# Nanobody variants against a Helicobacter cinaedi YopX domain protein

Target, a YopX protein domain-containing protein (possibly one domain of it): MKASDFDFRVWNKKTKTFTYAKNDSKLTLGFSNKDCGEVELYAYYDGKPMCSSDIEMDLWSGFIDIDGEKTYERDIIDSDFSIYGLVFYEKGRFLVKHDLLDDVESLDKVIKYTTEVELAVVDNIHEKKLQTMS

Starting nanobody (VHH): EVQLVESGGGLVQTGGSLRLSCTASGSTLIPQPMGWYRQVPGTQYELVAGIYKSGHLKYEDSVKGRFTISRDNAKNTLYLQMNSLKPEDTGMYYCAGHWRGLGGRSWGQGTQVTVSS

The two are predicted to dock like this:
């Protein structure tokens, strides 16, 4: 894996905002052995560990959509102006769960559809939850 | 909240032309993927034409070469120029688009297009 193939973002559940690793050099990753605990991966902002219960970390899938947007975990994609898909990570793979189907497909298989099937990131489940408020 | 209002539908003879308009209000002008859909008898919506944020276009095969989708971001308006209309183009036409955080497509109320023989 090349370093350029890795990217991530952090959703902060308290502030309801994203921090993108590529856009903010204060966002870093590190392994830490907190006193007598196991070595765990932590996100840090400005050198301070972020509370894991306050954030969700979304990995970049390595895919860039038709509009030049990176496709992350927990993004909602639109396939060919017709079918929504939720991008998620499970068992070492990026998968897509389609809105109208019980099927789950690998993201790379969805991307390799015909040249007439185009994917666009249109939303994500973090911000979608904000819209259920009137 | 985004509101979409379609206009420009009507009755037209085979071979005629119509221009549909869809104006978005109540939210940001950030370019979003948008499209025109028509309702197939029996409840299903089908894409007629779409435009991505990048400007890349998508057309249903049956309308390719006859219909043209375009967007005027200054007027916050989506257009569908419909030429060489056929009776099978008859239907209710809706514009729809995505605005981040809305949880799905925002749909207009529709505008009727009727093509007579």
């Amino acid at each position: 894996m090349k370093a350029s193939d890795f990217d991530f973002r952090v959703w902060n559940k308290k502030t309801k905002t994203f921090t993108y690793a590529k856009n903010d050099s204060k966002l870093t990753l590190g392994f830490s052995n907190k006193d007598c605990g196991e070595v765990e991966l932590y996100a840090y902002y400005d050198g301070k560990p972020m509370c894991s219960s306050d954030i969700e970390m979304d990995l970049w899938s390595g895919f860039i959509d038709i509009d030049g947007e990176k496709t992350y975990e927990r993004d909602i994609i639109d396939s060919d102006f017709s079918i929504y898909g939720l991008v998620f990570y499970e068992k070492g793979r990026f998968l897509v769960k389609h809105d109208l189907l019980d099927d789950v497909e690998s993201l790379d298989k969805v991307i390799k559809y015909t040249t007439e099937v185009e994917l666009a990131v249109v939303d994500n489940i973090h911000e979608k939850k904000l819209q259920t408020m009137s | 909240e985004v509101q979409l209002v379609e206009s420009g539908g009507g009755l037209v003879q085979t071979g005629g032309s119509l221009r549909l308009s869809c104006t978005a209000s109540g939210s940001t002008l950030i370019p979003q993927p948008m499209g025109w859909y028509r309702q197939v008898p029996g409840t299903q919506y089908e894409l007629v034409a779409g435009i991505y944020k990048s400007g890349h276009l998508k057309y249903e095969d049956s309308v390719k070469g006859r219909f043209t989708i375009s967007r005027d971001n200054a007027k916050n308006t989506l257009y569908l120029q419909m030429n060489s209309l056929k009776p099978e183009d008859t239907g209710m036409y809706y514009c729809a688009g995505h605005w981040r955080g809305l949880g799905g497509r925002s749909w207009g109320q529709g505008t009727q297009v009727t093509v007579s023989s």

The site combined a hydrophobic patch (target Ile66, Phe81, Tyr84, Ala120, Val122) with acidic residues (Asp67, Asp78, Asp80, Asp99, Glu118, Asp123) and a helix bearing Glu127, Lys128 and Gln131. The starting nanobody met it mainly through its CDR2 and CDR3 loops, plus framework Tyr37 and Leu47.

All structures and outcomes were computed rather than measured, with binding changes read from a structure prediction model's score for each interface. Numbering is sequential along each chain, not by an antibody scheme, and every swap was in the binder.

## Variant 1

With p.Ile51Pro, p.Gly101Pro and p.Arg105Leu, the nanobody ranked far worse than the start, the initial running best. In CDR3, Arg105 had formed a salt bridge with target Asp78, and the Gly101 backbone had hydrogen-bonded to target Asp123 and Gln131. Leucine lacks the charge and proline constrains the backbone, but no reliable pose emerged to support either explanation.

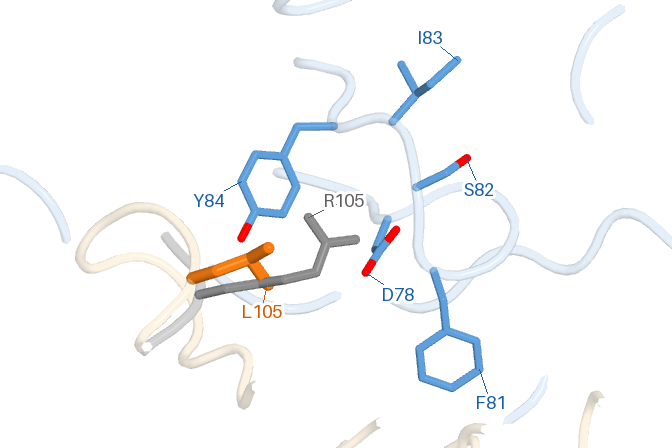
Close-up of p.Arg105Leu overlaid on the earlier pose, with the old side chain gray, the new one orange and target residues, including Asp78 and Tyr84, blue. The close-ups each come from a single predicted structure, whose polar contacts are dashed; a bond that most other predictions lack is treated as absent in the text.

## Variant 2

The CDR3 swaps p.Arg100His and p.Arg105Glu scored far below the start. Binder Arg100 had only grazed the target. The new placement was uncertain, though glutamate at 105 would plausibly repel target Asp78.

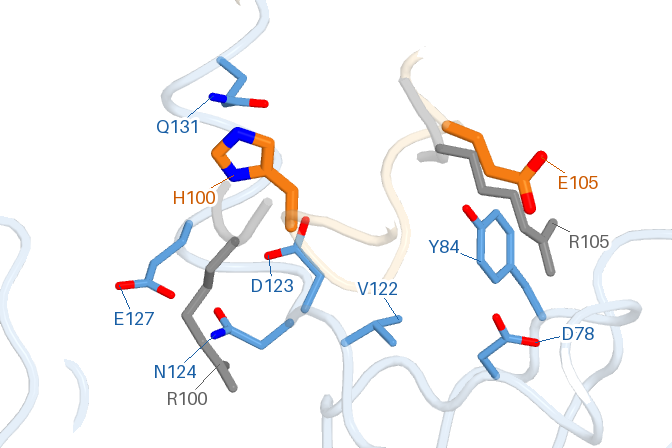
Overlay of p.Arg100His and p.Arg105Glu on the earlier pose, near target Asp78 and Asp123.

## Variant 3

The predicted effect of p.His98Asp and p.Leu102His was strongly negative. In CDR3, His98 had hydrogen-bonded to target Asp78 and Tyr84, while Leu102 lay against target Gln131. An acid beside Asp78 may have been unfavorable, but the complex could not be modelled confidently.

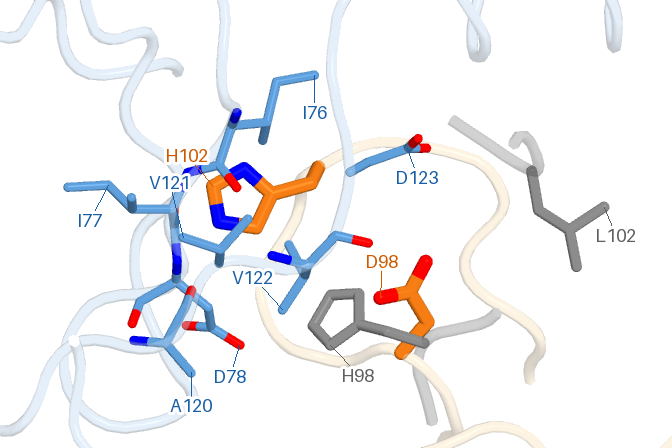
Overlay of p.His98Asp and p.Leu102His on the earlier pose, near target Asp78 and Val122.

## Variant 4

Combining p.Gln32Asn, p.Pro33Asn, p.Tyr52Arg and p.His98Phe ranked worse than the start. CDR1 positions 32 and 33 had made little contact, whereas CDR2 Tyr52 had rested on target Ile66, Phe81, Glu118 and Ala120. Phenylalanine cannot reproduce histidine's side-chain hydrogen bonds, but with four swaps and no dependable pose, the cause stayed open.

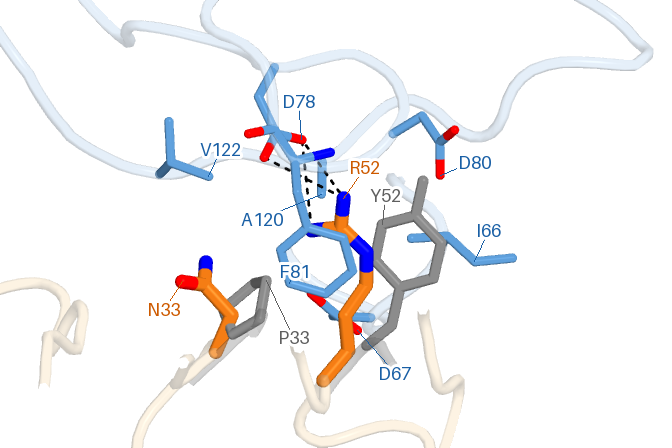
The swaps p.Tyr52Arg and p.Pro33Asn beside target Asp78 and Phe81.

## Variant 5

The variant carrying p.Tyr52Arg and p.Gly103Ala was predicted to bind more weakly than the start. Binder Arg52 gained a salt bridge to target Asp78, but position 103 in CDR3 lost its backbone hydrogen bond to target Gln131, as did Gly101. These and other lost hydrogen bonds may have outweighed the new charge pair.

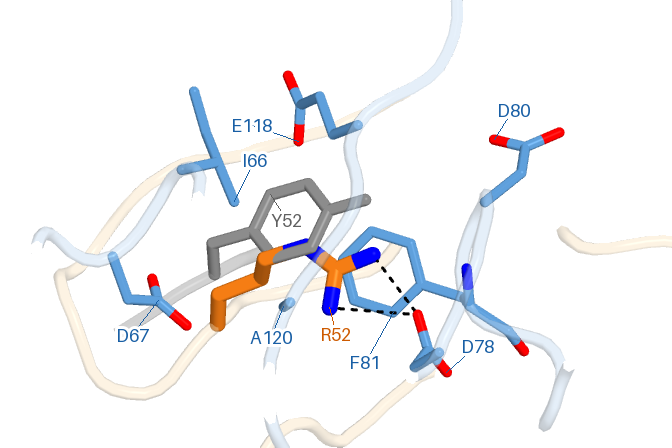
The swap p.Tyr52Arg among target Asp78, Phe81 and Glu118.

## Variant 6

Together, p.Gly50Asn, p.Tyr52Met, p.Trp99Val and p.Gly103Asn were far inferior to the start by the score. The binder gave up two glycines and two aromatic side chains, including Tyr52 on the hydrophobic patch. Loop shape or packing may have suffered, though no trustworthy pose was available.

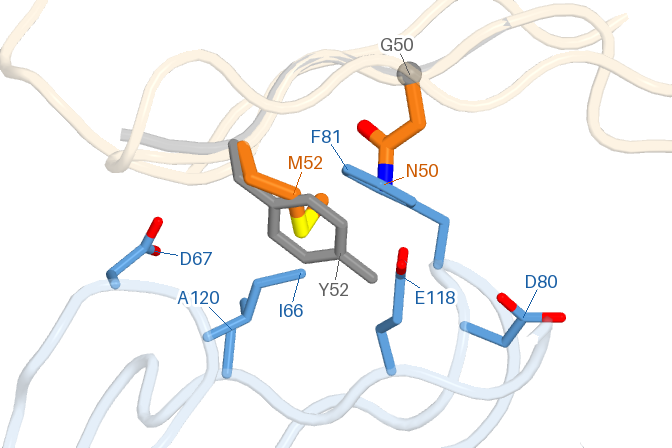
Overlay of p.Tyr52Met and p.Gly50Asn on the earlier pose, near target Ile66 and Phe81.

## Variant 7

The pair p.Pro33Ser and p.Tyr52Arg scored about level with the start, which remained the running best. Binder Arg52 formed salt bridges to target Asp78 and Glu118, and Ser33 met target Phe81. Binder Lys53 meanwhile lost its bonds to target Asp67 and Glu69, so gains and losses perhaps cancelled.

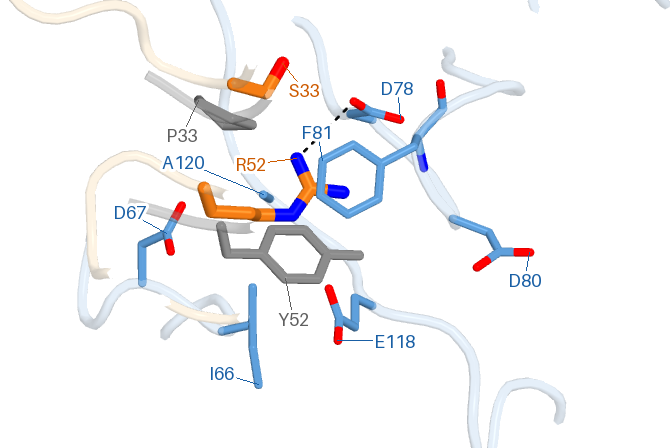
The swaps p.Tyr52Arg and p.Pro33Ser with target Asp78, Phe81 and Glu118.

## Variant 8

A variant with p.Ser54Ala, p.Arg100Leu and p.Arg105Asn ranked far worse than the start. It removed the CDR2 hydroxyl that bonded to target Asp67 and the positive charge paired with target Asp78. Either loss could have mattered, and the binding geometry was unresolved.

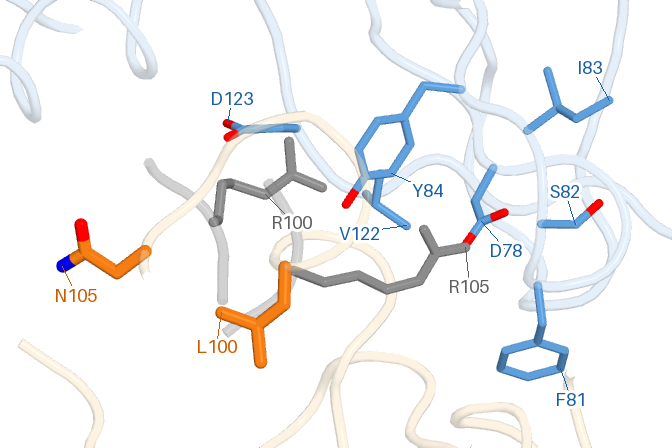
Overlay of p.Arg105Asn and p.Arg100Leu on the earlier pose, near target Asp78 and Asp123.

## Variant 9

With p.Pro33His, p.Met34Val, p.Tyr52Arg and p.His98Tyr, the nanobody was predicted to bind more tightly than the start, and all four swaps entered the running best. Binder Arg52 again bridged target Asp78 and Glu118, His33 leaned on target Phe81, and Val34 remained peripheral. The longer Tyr98 hydrogen-bonded to target Asp123, replacing histidine's bonds to Asp78 and Tyr84. Since Arg52 had brought no gain in earlier combinations, its companions probably contributed, though none was isolated.

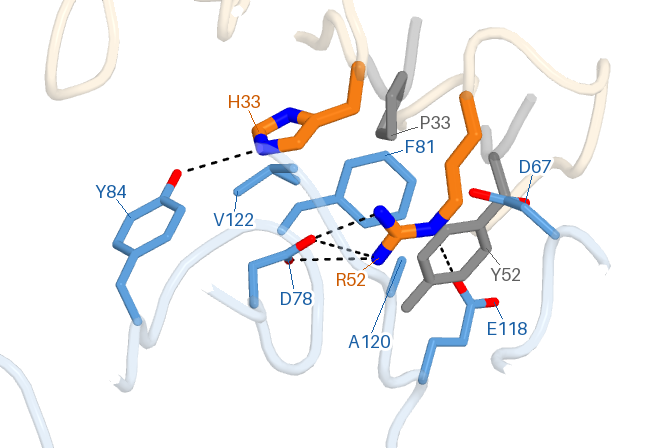
The swaps p.Tyr52Arg and p.Pro33His with target Asp78, Phe81 and Glu118.

## Variant 10

Adding p.Ile51Arg and p.Gly103Asn had a roughly neutral predicted effect, and variant 9 remained the running best. CDR2 position 51 only brushed target Phe81 before and after. Binder Asn103 made a backbone hydrogen bond to target Gln131 without evident benefit.

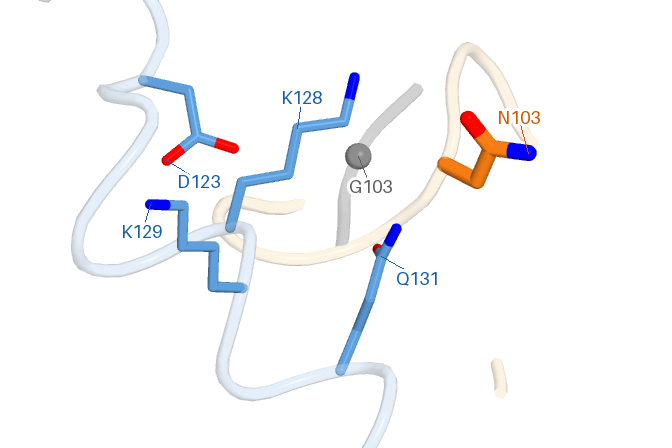
The swap p.Gly103Asn near target Lys128 and Gln131.

## Variant 11

The set p.Gln32Glu, p.Ile51Arg and p.Gly103Asn scored above variant 9 and became the running best. Only Glu32 distinguished it from variant 10, so that swap made the difference in this background. Yet Glu32 had no stable target contact, whereas Gln32 had touched target Val122. The effect was possibly indirect: binder His33 moved from target Phe81 to Val122, Arg52 added a hydrogen bond to the target Asp78 backbone, and Asn103 bonded to target Lys128.

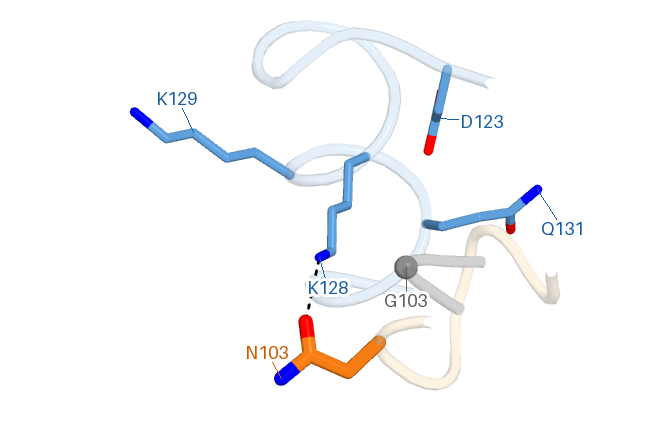
The swap p.Gly103Asn beside target Asp123, Lys128 and Gln131.

## Variant 12

Introducing p.Arg52His, p.Ser54Phe and p.Arg100Lys ranked far worse than variant 11. By now binder Arg100 formed salt bridges with target Asp123 and Glu127, so all three swaps replaced partners of target acids. Histidine is shorter than arginine and mostly neutral, phenylalanine lacks serine's hydroxyl, and lysine offers fewer hydrogen bonds than arginine. Any could have contributed, and the pose was uncertain.

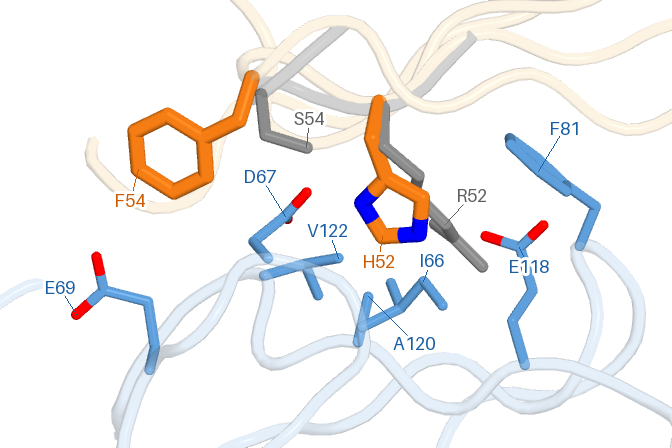
Overlay of p.Arg52His and p.Ser54Phe on the earlier pose, near target Asp67 and Glu118.

## Variant 13

The swaps p.Gly50Leu, p.Arg52Gly and p.Asn103Tyr scored far below variant 11. No convincing complex emerged. Glycine at 52 could not reach target Asp78 or Glu118 as arginine had, and added bulk at 50 and 103 may have crowded target Phe81 and Lys128.

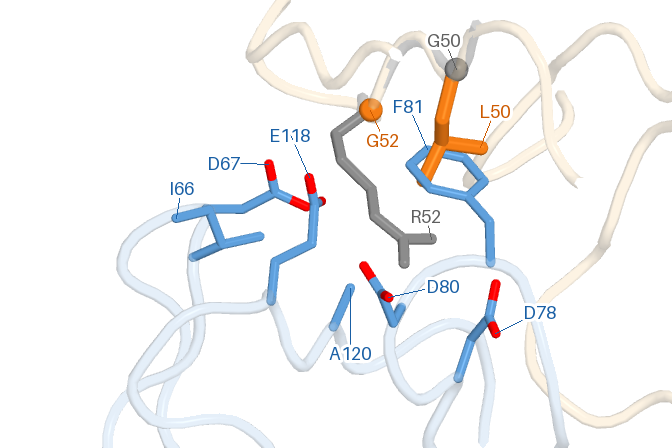
Overlay of p.Arg52Gly and p.Gly50Leu on the earlier pose, near target Asp78 and Phe81.

## Variant 14

With p.Leu29Ser, p.Tyr98Gln, p.Arg100Gly and p.Gly104Asp, binding was predicted to be much weaker than for variant 11. Binder positions 98 and 100 lost their hold around target Asp123, the pose shifted, and binder Arg105 lost its salt bridge to target Asp78. New packing of binder Trp99 on target Met133 apparently did not compensate.

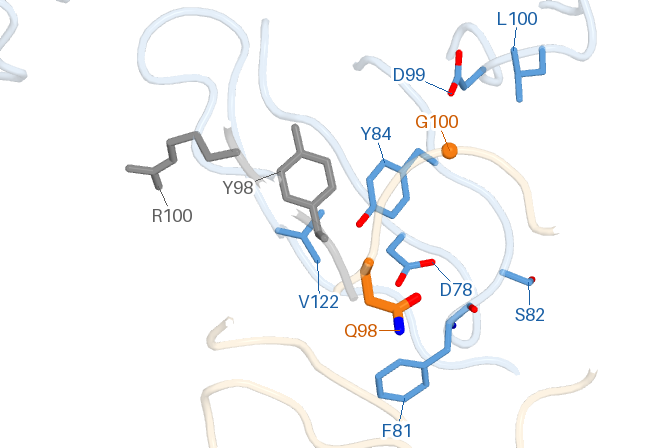
The swaps p.Tyr98Gln and p.Arg100Gly with target Tyr84 and Val122.

## Variant 15

The pair p.His56Tyr and p.Asn103Glu was superior to variant 11 by the score and became the running best. In CDR2, Tyr56 kept the packing on target Ile66 and hydrogen-bonded to target Glu118. Binder Glu103 formed a salt bridge with target Lys128, despite lying near the like-charged target Asp99. Backbone hydrogen bonds also appeared from binder Tyr98 and Gly104 to target Tyr84 and Asp99, respectively. Either swap, or both, could explain the gain.

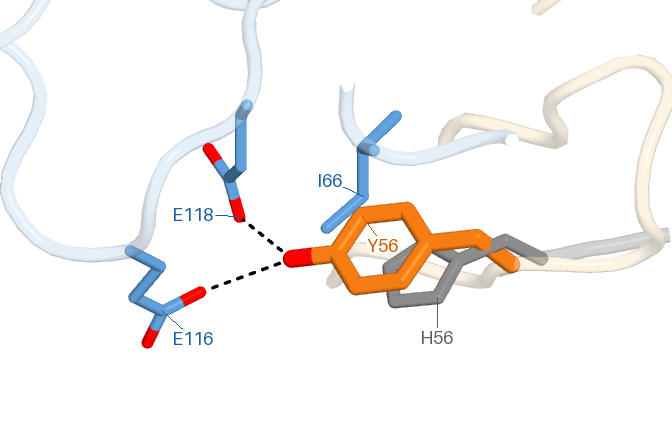
The swap p.His56Tyr beside target Ile66 and Glu118.

## Variant 16

The predicted effect of p.Arg51Lys and p.Lys53Arg was negative relative to variant 15. Both preserved charge at positions with little target contact, so their own contacts did not explain the result. CDR2 may have shifted, since binder Arg52 and Ser54 lost backbone-mediated hydrogen bonds with target Asp78 and Asp67.

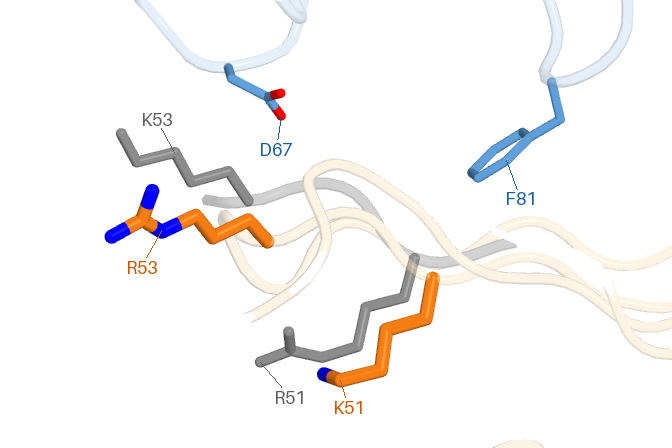
The swaps p.Arg51Lys and p.Lys53Arg with target Asp67 and Phe81.

## Variant 17

Combining p.Arg51Val, p.Tyr56Leu and p.Gly97Ala ranked far worse than variant 15. Leucine cannot make tyrosine's hydrogen bond to target Glu118, while positions 51 and 97, with only glancing contacts, may have influenced loop shape. No reliable pose was available to check this.

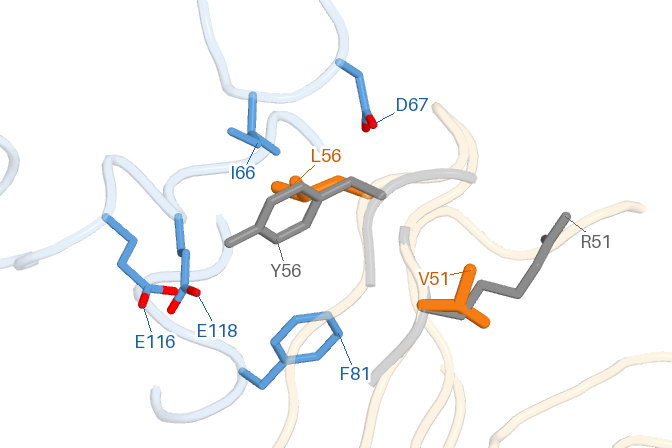
Overlay of p.Tyr56Leu and p.Arg51Val on the earlier pose, near target Ile66 and Glu118.

## The overall best and what the predictions favored

Variant 15 was the overall best and ranked far better than the start, with a moderately confident predicted interface. It carried p.Gln32Glu, p.Pro33His, p.Met34Val, p.Ile51Arg, p.Tyr52Arg, p.His56Tyr, p.His98Tyr and p.Gly103Glu.

Final sequence: EVQLVESGGGLVQTGGSLRLSCTASGSTLIPEHVGWYRQVPGTQYELVAGRRKSGYLKYEDSVKGRFTISRDNAKNTLYLQMNSLKPEDTGMYYCAGYWRGLEGRSWGQGTQVTVSS

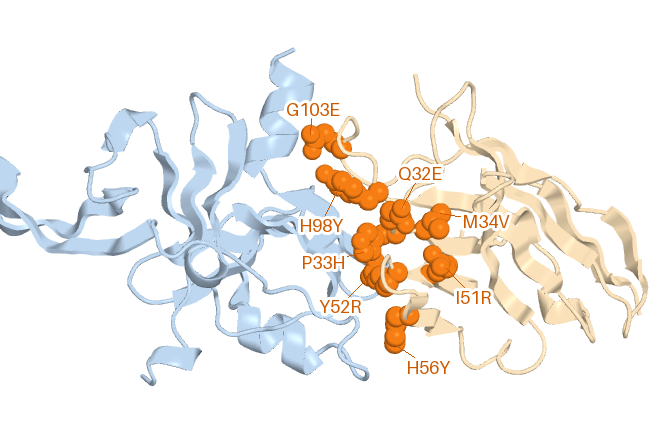
The whole final complex, with the target pale blue, the binder pale orange and side chains differing from the start as orange spheres.

The predictions favored long, positive side chains facing the target's acids: binder Arg52 and Arg105 at Asp78, Lys58 at Asp80 and Glu118, and Arg100 at Asp123 and Glu127. Target Lys128 was met by an acid, binder Glu103.

Where hydrophobic surface bordered an acid, the favored design used tyrosines that both packed and hydrogen-bonded: Tyr56 at target Ile66 and Glu118, and Tyr98 at target Tyr84, Val122 and Asp123. The binder's small Ser54 bonded to target Asp67, His33 covered target Val122, and framework Tyr37 and Leu47 held target Phe81. Binder Glu32 helped without steady contact.

The predictions disfavored combinations that replaced Arg100, Arg105, Ser54 or an established Arg52, put an acid at 98, or enlarged Gly50 or Gly97. Because those swaps always came in groups, these cautions apply more firmly to the combinations than to any single position.